# What a DinB Superfamily Protein Asks of a Binder

The target is a DinB superfamily protein from Sphingobacteriales.

Target sequence: MIKRPNPDEYSPFAAGYIGQVPNENVIELLEQSMNRSYDLFSSLSETQAAYAYAPDKWTVKEAVGHMIDTERTFAYRAMVFSRNNIELPGFDQDIYVANADFNNRSIKDLAAEFKTLRQSNIYMIKGFNDAQLMREGIASNARFTVRAFVYMLAGHELHHYNIFKERYGIS

Starting binder, the first current lead: MSKLDEAMARVSDWLINNKKKSPEEAAAAIQAIRDLDPEDQEKLAEGIKNVADDVIRHILDFYGIDF

Backbone model:
Amino acid sequence: MIKRPNPDEYSPFAAGYIGQVPNENVIELLEQSMNRSYDLFSSLSETQAAYAYAPDKWTVKEAVGHMIDTERTFAYRAMVFSRNNIELPGFDQDIYVANADFNNRSIKDLAAEFKTLRQSNIYMIKGFNDAQLMREGIASNARFTVRAFVYMLAGHELHHYNIFKERYGIS
Amino acid sequence: MSKLDEAMARVSDWLINNKKKSPEEAAAAIQAIRDLDPEDQEKLAEGIKNVADDVIRHILDFYGIDF
Repeated sequence: MIKRPNPDEYSPFAAGYIGQVPNENVIELLEQSMNRSYDLFSSLSETQAAYAYAPDKWTVKEAVGHMIDTERTFAYRAMVFSRNNIELPGFDQDIYVANADFNNRSIKDLAAEFKTLRQSNIYMIKGFNDAQLMREGIASNARFTVRAFVYMLAGHELHHYNIFKERYGIS
Repeated sequence: MSKLDEAMARVSDWLINNKKKSPEEAAAAIQAIRDLDPEDQEKLAEGIKNVADDVIRHILDFYGIDF
């Protein structure tokens, strides 16, 4: 169990993501949502995974790729801030997706990468002590504690899982 | 000028100058922000305040604002 961050531990933009986490059993949630997301993605045909609900929107593969990129980024920030109070750069998700060529990868490969990343990150998160969870750093011009990023990992995944259901028609 | 007005001005500028959207496309996105309920407008405005430009995309995505 990791205590919910106070609002002064993160940028207001993250409040929506953190607010999607229903309780303080966040490690259990990360494990459960990982398996749910993996099962969803690995069940899709290549045709389904190439779908975009409008011409200027990401395909399912690109949206999953963005989840992979964000998983790496938020976990990296949590790792760094647990050890060193520094400033880290932001990232432009549109540029990253545009240059990643996710559409040339199979959806099963992308699903496996997301699950593998999450499994690795859960080891790191379980290893944080209370003092490390309260350490902080600067990302995108805002202060975040380590535990704020742990909650953001879960909340960002939950947000995108709902988008797949609501906009892409997959669940 | 309200926080929401400042946030919308920043989003419009970012859409036009960073994302190279037309004034019409930017106006449509701004209207979508105006169509949010008041609680979401307040959260969006607070979220936009003082963040780096790369975060604006996250915020618009979270609130379902297409552009």

Every structure and outcome here is a computational prediction; no experimental measurement was used.

## Helix 4 and the loop before it

Is the Val51Tyr, Asp54Phe, Val55Trp variant worth pursuing for binding? Val51 sits in the loop before the binder's helix 4, and the other two lie on that helix.

Result: No, it is predicted to bind far worse, and the current lead stays. In the lead, Asp54 hydrogen-bonds to the target's Ser140 and to the backbone of its Phe91, while Val55 rests against the target's Phe13. Val51 makes only marginal contact. The variant's modelled complex settles on no reliable pose, so its new contacts can't be read. One likely reason is that Phe54 cannot make the hydrogen bonds of an Asp side chain, though three mutations came together and none can be singled out.

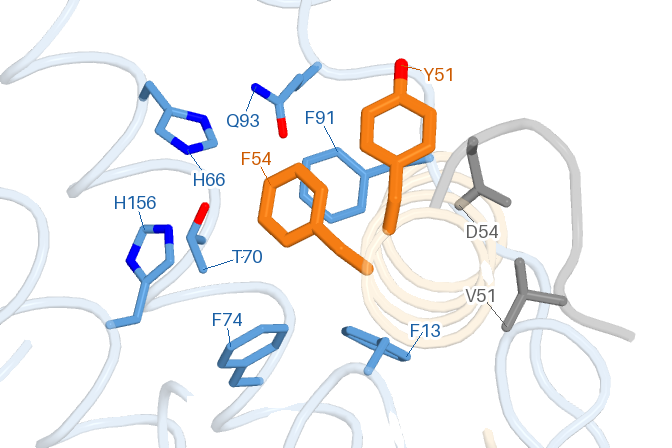
The mutations Asp54Phe and Val51Tyr laid onto the earlier design's pose, old side chains gray and new ones orange, with target residues including Phe13, Phe91 and His156 in blue. Throughout, dashed lines are the polar contacts of just the one model drawn; the text counts only contacts that most of the models share.

Does pairing His58Leu with Phe62Asn improve binding to the target? Both residues are on helix 4.

Result: No, it is predicted to make binding far worse, and neither mutation is kept. His58 hydrogen-bonds to the target's Gln93, and Phe62 lies against its Gly16, Tyr17 and His159. Again the variant has no dependable modelled pose. Leu58 cannot replace the side-chain hydrogen bond, and Asn62 swaps an aromatic ring for a small polar group. Either change could plausibly hurt; the pair doesn't say which does.

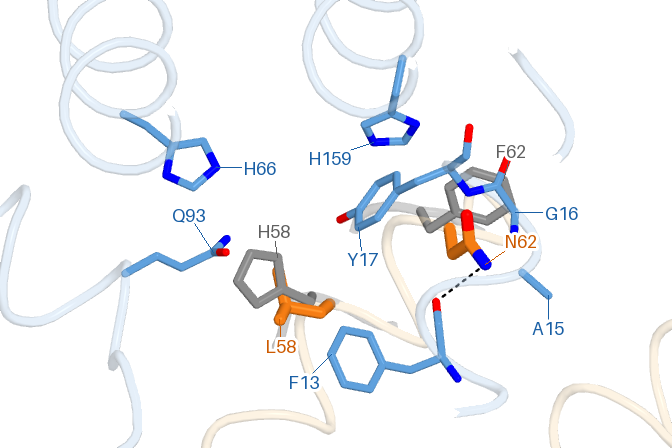
The mutations Phe62Asn and His58Leu, with target residues including Tyr17, Gln93 and His159.

## Helix 3 and its neighbors on helix 4

What happens to binding in the Glu42Lys variant? Glu42 is on helix 3.

Result: It likely stays put, and the current lead is unchanged. This mutation reverses a charge, yet neither Glu42 nor Lys42 holds a steady contact with the target. The simplest inference is that the position lies too far from the interface for its charge to matter much.

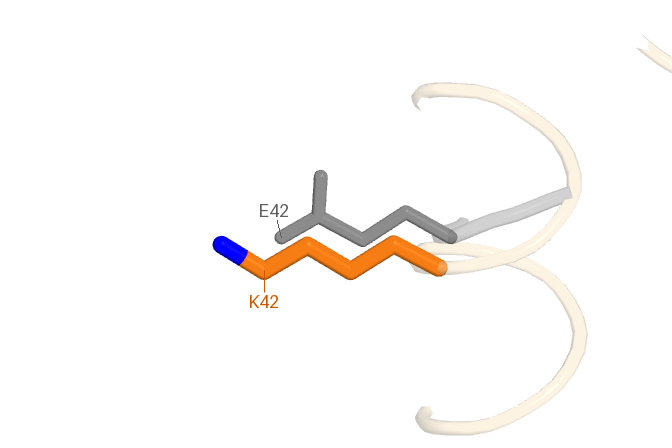
The mutation Glu42Lys, with no target residue close enough to be drawn.

Is the Gly47Asn, Arg57His variant worth pursuing for binding? Gly47 is on helix 3 and Arg57 on helix 4.

Result: No, it is predicted to bind worse, and the lead stands. Gly47 only grazes the target's Pro12 and Phe13. Arg57 does more, forming a salt bridge with the target's Asp94 and lying against Gln93. The variant's pose is too uncertain to show what replaces these contacts. Losing Arg's firm positive charge beside an acidic residue is a reasonable suspect, but Asn47 may contribute too.

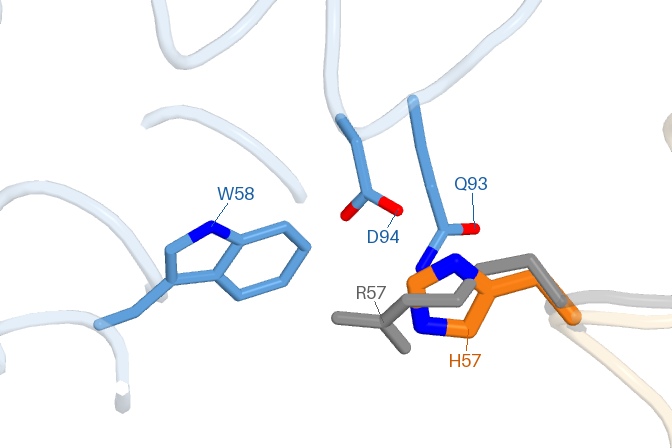
The mutation Arg57His, with the target's Trp58, Gln93 and Asp94.

Does combining Gly47Ala with His58Phe improve binding to the target? These are the same helix 3 position and the helix 4 residue that bonds to Gln93.

Result: Yes, by a large predicted margin, and both mutations carry forward in a new current lead. Ala47 now rests on the target's Phe13. Phe58 gives up the Gln93 hydrogen bond but touches the target's Phe13, Tyr17, His66, Thr70, Phe74, Phe91 and His156, and its backbone hydrogen-bonds to Tyr17. A large aromatic side chain probably suits this mostly aromatic group, although the round doesn't separate its effect from that of Ala47.

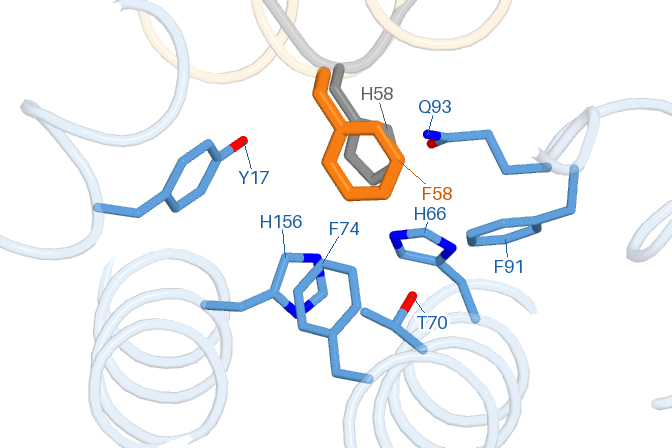
The mutation His58Phe, with target residues including Tyr17, Phe74, Phe91 and His156.

## Around the target's Phe13 and Tyr17

What happens to binding in the Phe62Leu variant, which revisits helix 4?

Result: It likely stays about where it is, so the lead keeps Phe62. Leu62 still lies against the target's Gly16 and Tyr17 but loses contact with His159. Leu is smaller than Phe yet still greasy, which may be enough here.

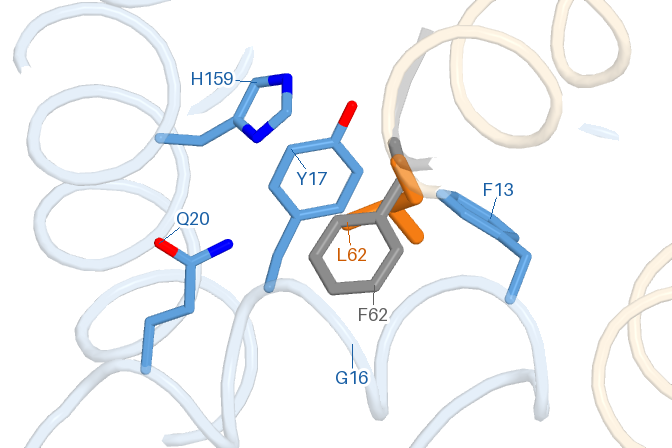
The mutation Phe62Leu, with the target's Phe13, Gly16, Tyr17, Gln20 and His159.

Is the Ala47Leu, Ile59Trp variant worth pursuing for binding? Position 47 is on helix 3; Ile59, on helix 4, also touches the target's Phe13.

Result: No, it is predicted to bind far worse, and neither mutation is kept. On paper little is lost: Leu47 touches both Pro12 and Phe13 of the target, Trp59 keeps Phe13, and the binder's Asp54 even gains a salt bridge with the target's Arg77. Meanwhile Glu46 loses Pro12 and Phe58 loses His66. Two larger side chains may crowd the space around Phe13, but the contacts alone don't account for so large a drop.

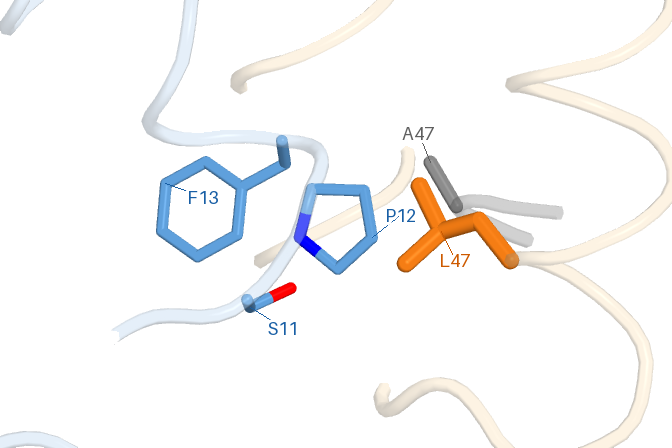
The mutation Ala47Leu, with the old binder laid onto the new pose and the target's Ser11, Pro12 and Phe13 shown.

Does Val55Asp improve binding to the target? Val55 is the helix 4 residue resting on Phe13.

Result: No, it is predicted to make binding worse, and Val55 stays. Asp55 still touches the target's Phe13 and gains a hydrogen bond to Ser140. But neighboring Asp54 loses its own bond to Ser140 and its contact with Gly90, and now sits near the target's Asp92, a like charge. Extra negative charge on this side of the binder probably fits poorly with the target's acidic residues.

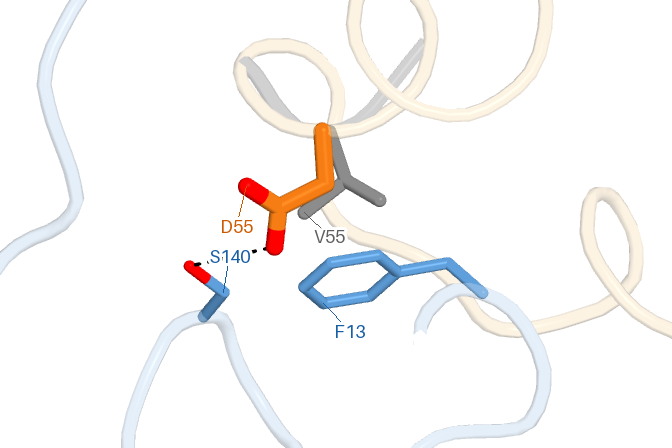
The mutation Val55Asp, with the target's Phe13 and Ser140.

## Facing the target's acidic stretch and Pro12

What happens to binding in the Lys19His variant? Lys19 is on helix 1 and forms salt bridges with the target's Asp92 and Asp94.

Result: It likely goes down, and by a lot, so Lys19 stays. His19 hydrogen-bonds to Asp94 and rests against it, but the salt bridges are gone. Because this mutation stands alone, the drop belongs to it. His is usually mostly uncharged at neutral pH, so it probably answers two acidic residues less well than Lys.

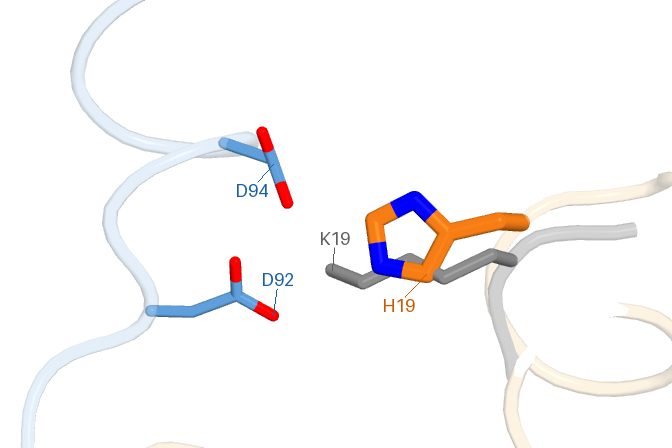
The mutation Lys19His, with the target's Asp92 and Asp94.

Is the Glu46Gln variant worth pursuing for binding? Glu46 is on helix 3, against the target's Pro12.

Result: Not for binding; it is predicted to be about the same, and the lead keeps Glu46. Gln46 makes the same contact with Pro12. The two side chains are close in size, so it seems the negative charge adds little here.

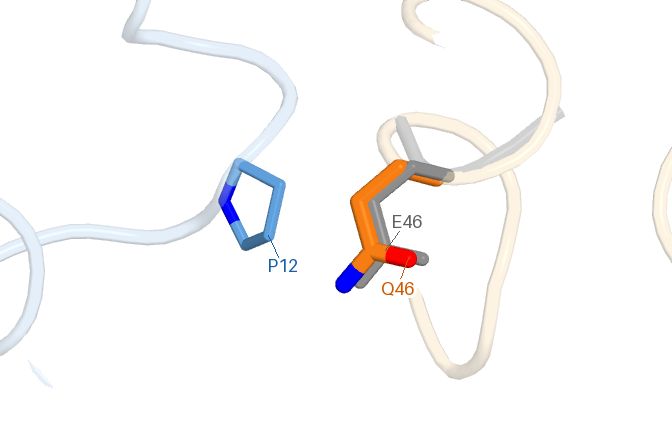
The mutation Glu46Gln, with the target's Pro12.

Does joining Glu46Thr to Arg57Ile improve binding to the target?

Result: No, it is predicted to make binding worse, and the lead is unchanged. Thr46 still touches the target's Pro12. Ile57 stays against Gln93 and Asp94 but loses the salt bridge with Asp94 and the contact with the target's Trp58. Phe58 also drops Thr70 and Phe74. An uncharged side chain cannot pair with Asp94, which is the likeliest weakness, though Thr46 isn't cleared.

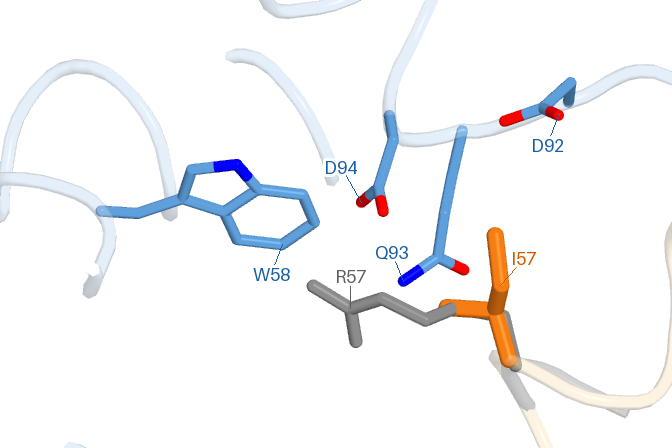
The mutation Arg57Ile, with the target's Trp58, Asp92, Gln93 and Asp94.

What happens to binding in the Lys19Trp variant?

Result: It likely goes down, again by a lot, and Lys19 remains. The model gives no trustworthy pose, so any new contacts of Trp19 are unknown. Trp is large and aromatic but carries no positive charge for the target's Asp92 and Asp94, which probably matters more than its size.

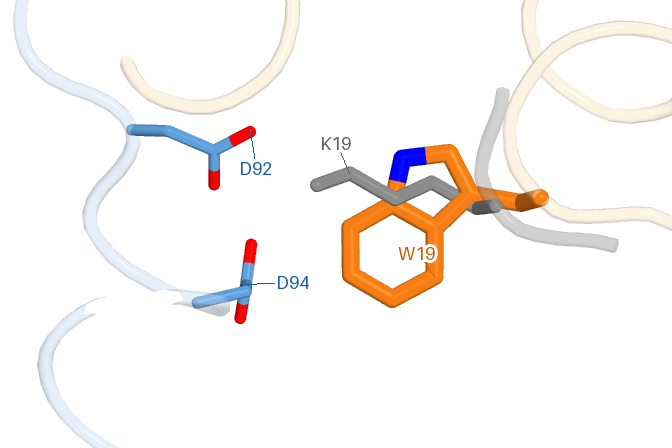
The mutation Lys19Trp, with the target's Asp92 and Asp94.

Is the Lys19His, Val55Met, Arg57Ser variant worth pursuing for binding?

Result: No, it is predicted to bind worse, and none of the three is kept. His19 and Ser57 both hydrogen-bond to the target's Asp94, and Ser57 also bonds to Gln93, while Met55 touches Phe13 and Ser140. Contacts are plentiful, but both salt-bridging residues have been replaced. Hydrogen bonds seem a poor substitute for positive charge here, though the share of each mutation is unresolved.

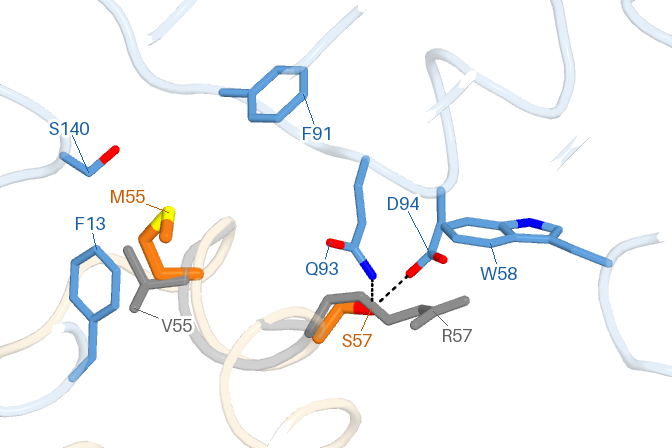
The mutations Arg57Ser and Val55Met, with target residues including Phe13, Gln93, Asp94 and Ser140.

## From His159 to the chain end and back

Does Asp61Ser improve binding to the target? Asp61 is on helix 4, only loosely near the target's Tyr17, Gln93 and His159.

Result: Yes, predicted binding improves, and Ser61 carries forward in a new current lead. Both the side chain and the backbone of Ser61 now hydrogen-bond to His159. Phe58 loses His66, Thr70 and Phe91, so the gain isn't free. A small, neutral polar group appears to suit His159 well, and here the mutation acts alone.

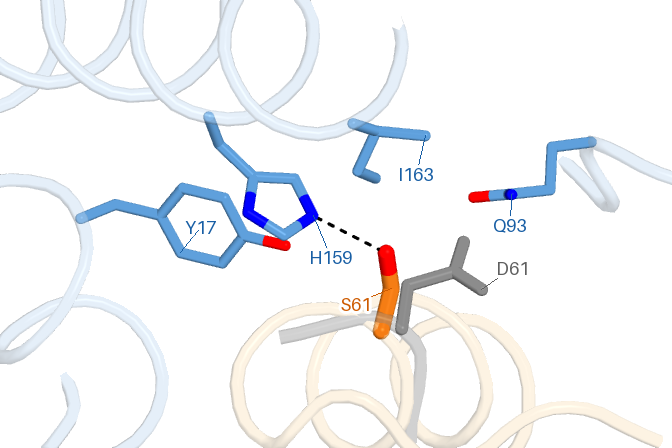
The mutation Asp61Ser, with the target's Tyr17, Gln93, His159 and Ile163.

What happens to binding in the Asp5Glu, Ala9Glu, Phe67Ala variant? The first two positions are on helix 1, and Phe67 is the last residue of the chain.

Result: It likely goes up, and all three mutations join the current lead. The contacts don't explain why. Positions 5 and 9 have no steady contact before or after, and Ala67 loses a backbone hydrogen bond to the target's Lys57. The backbone of neighboring Asp66 gains one to the same Lys57. No single mutation can take the credit.

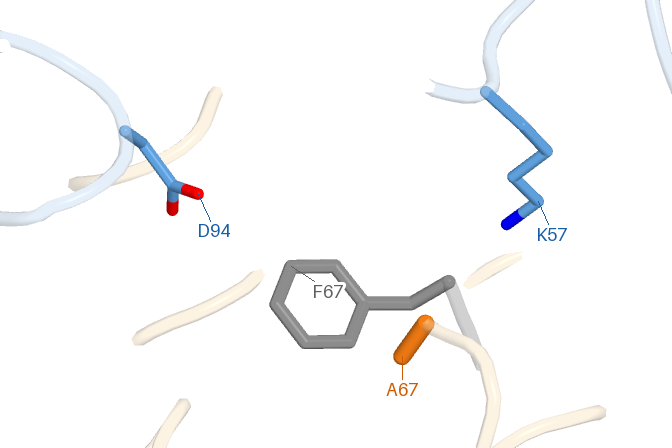
The mutation Phe67Ala, with the target's Lys57 and Asp94.

Is the Ala47Met, Phe58Ile, Ile59Val variant worth pursuing for binding?

Result: No, it is predicted to bind far worse, and the lead stands. Ile58 keeps the target's Phe13 and Tyr17 but loses Phe74, His156 and the backbone hydrogen bond to Tyr17. Met47 touches Pro12 instead of Phe13, and Val59 barely reaches Phe13. Losing the aromatic ring at 58 is a plausible main cause, but the three changes are not separated.

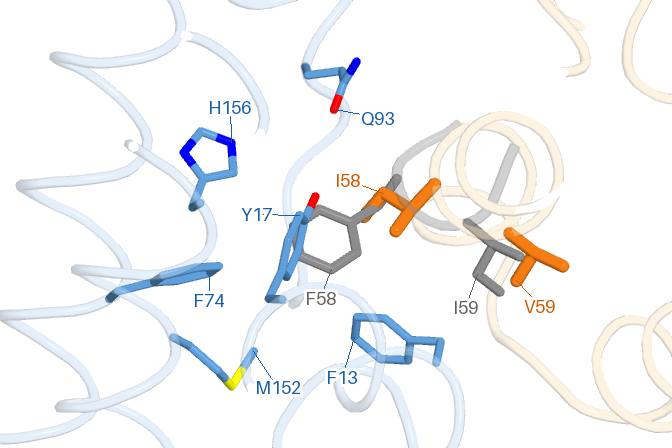
The mutations Phe58Ile and Ile59Val, with target residues including Phe13, Tyr17, Phe74 and His156.

The best design overall is therefore the lead carrying Gly47Ala, His58Phe, Asp61Ser, Asp5Glu, Ala9Glu and Phe67Ala. It is predicted to bind far better than the starting binder.

Final binder: MSKLEEAMERVSDWLINNKKKSPEEAAAAIQAIRDLDPEDQEKLAEAIKNVADDVIRFILSFYGIDA

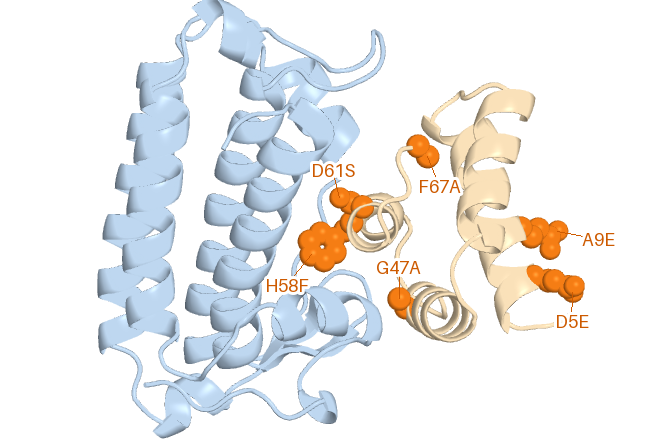
The whole final complex, target pale blue and binder pale orange, with the side chains that differ from the start as orange spheres.

## What this target wants from a binder

The predictions favor positive charge facing the target's Asp92 and Asp94. Lys19 is the clearest case, since His and Trp each fail there alone. Arg57 looks similar, but its replacements His, Ile and Ser were all tried in company.

Toward the target's Phe13, Tyr17, Phe74 and His156, they favor a large aromatic at 58. Phe arrived with Ala47, and Leu and Ile fell in combinations, so this is strong but not isolated. Nearby, Ala47, Val55 and Ile59 form a modest nonpolar surface on Phe13. Asp at 55 is predicted to hurt by itself, while bulkier residues at 47, 55 and 59 appear only in losing combinations. Position 62 accepts Phe or Leu.

Beside the target's His159, Ser61 is favored over Asp. Asp54, bonded to Ser140 and the Phe91 backbone, is best left alone, as its one replacement came in a losing trio. Position 46 tolerates Glu or Gln, and 42 seems free to vary.

What to avoid, then, is giving up positive charge at 19 or 57, adding negative charge at 55, or shrinking the aromatic at 58. A new contact is not enough if it costs one of these.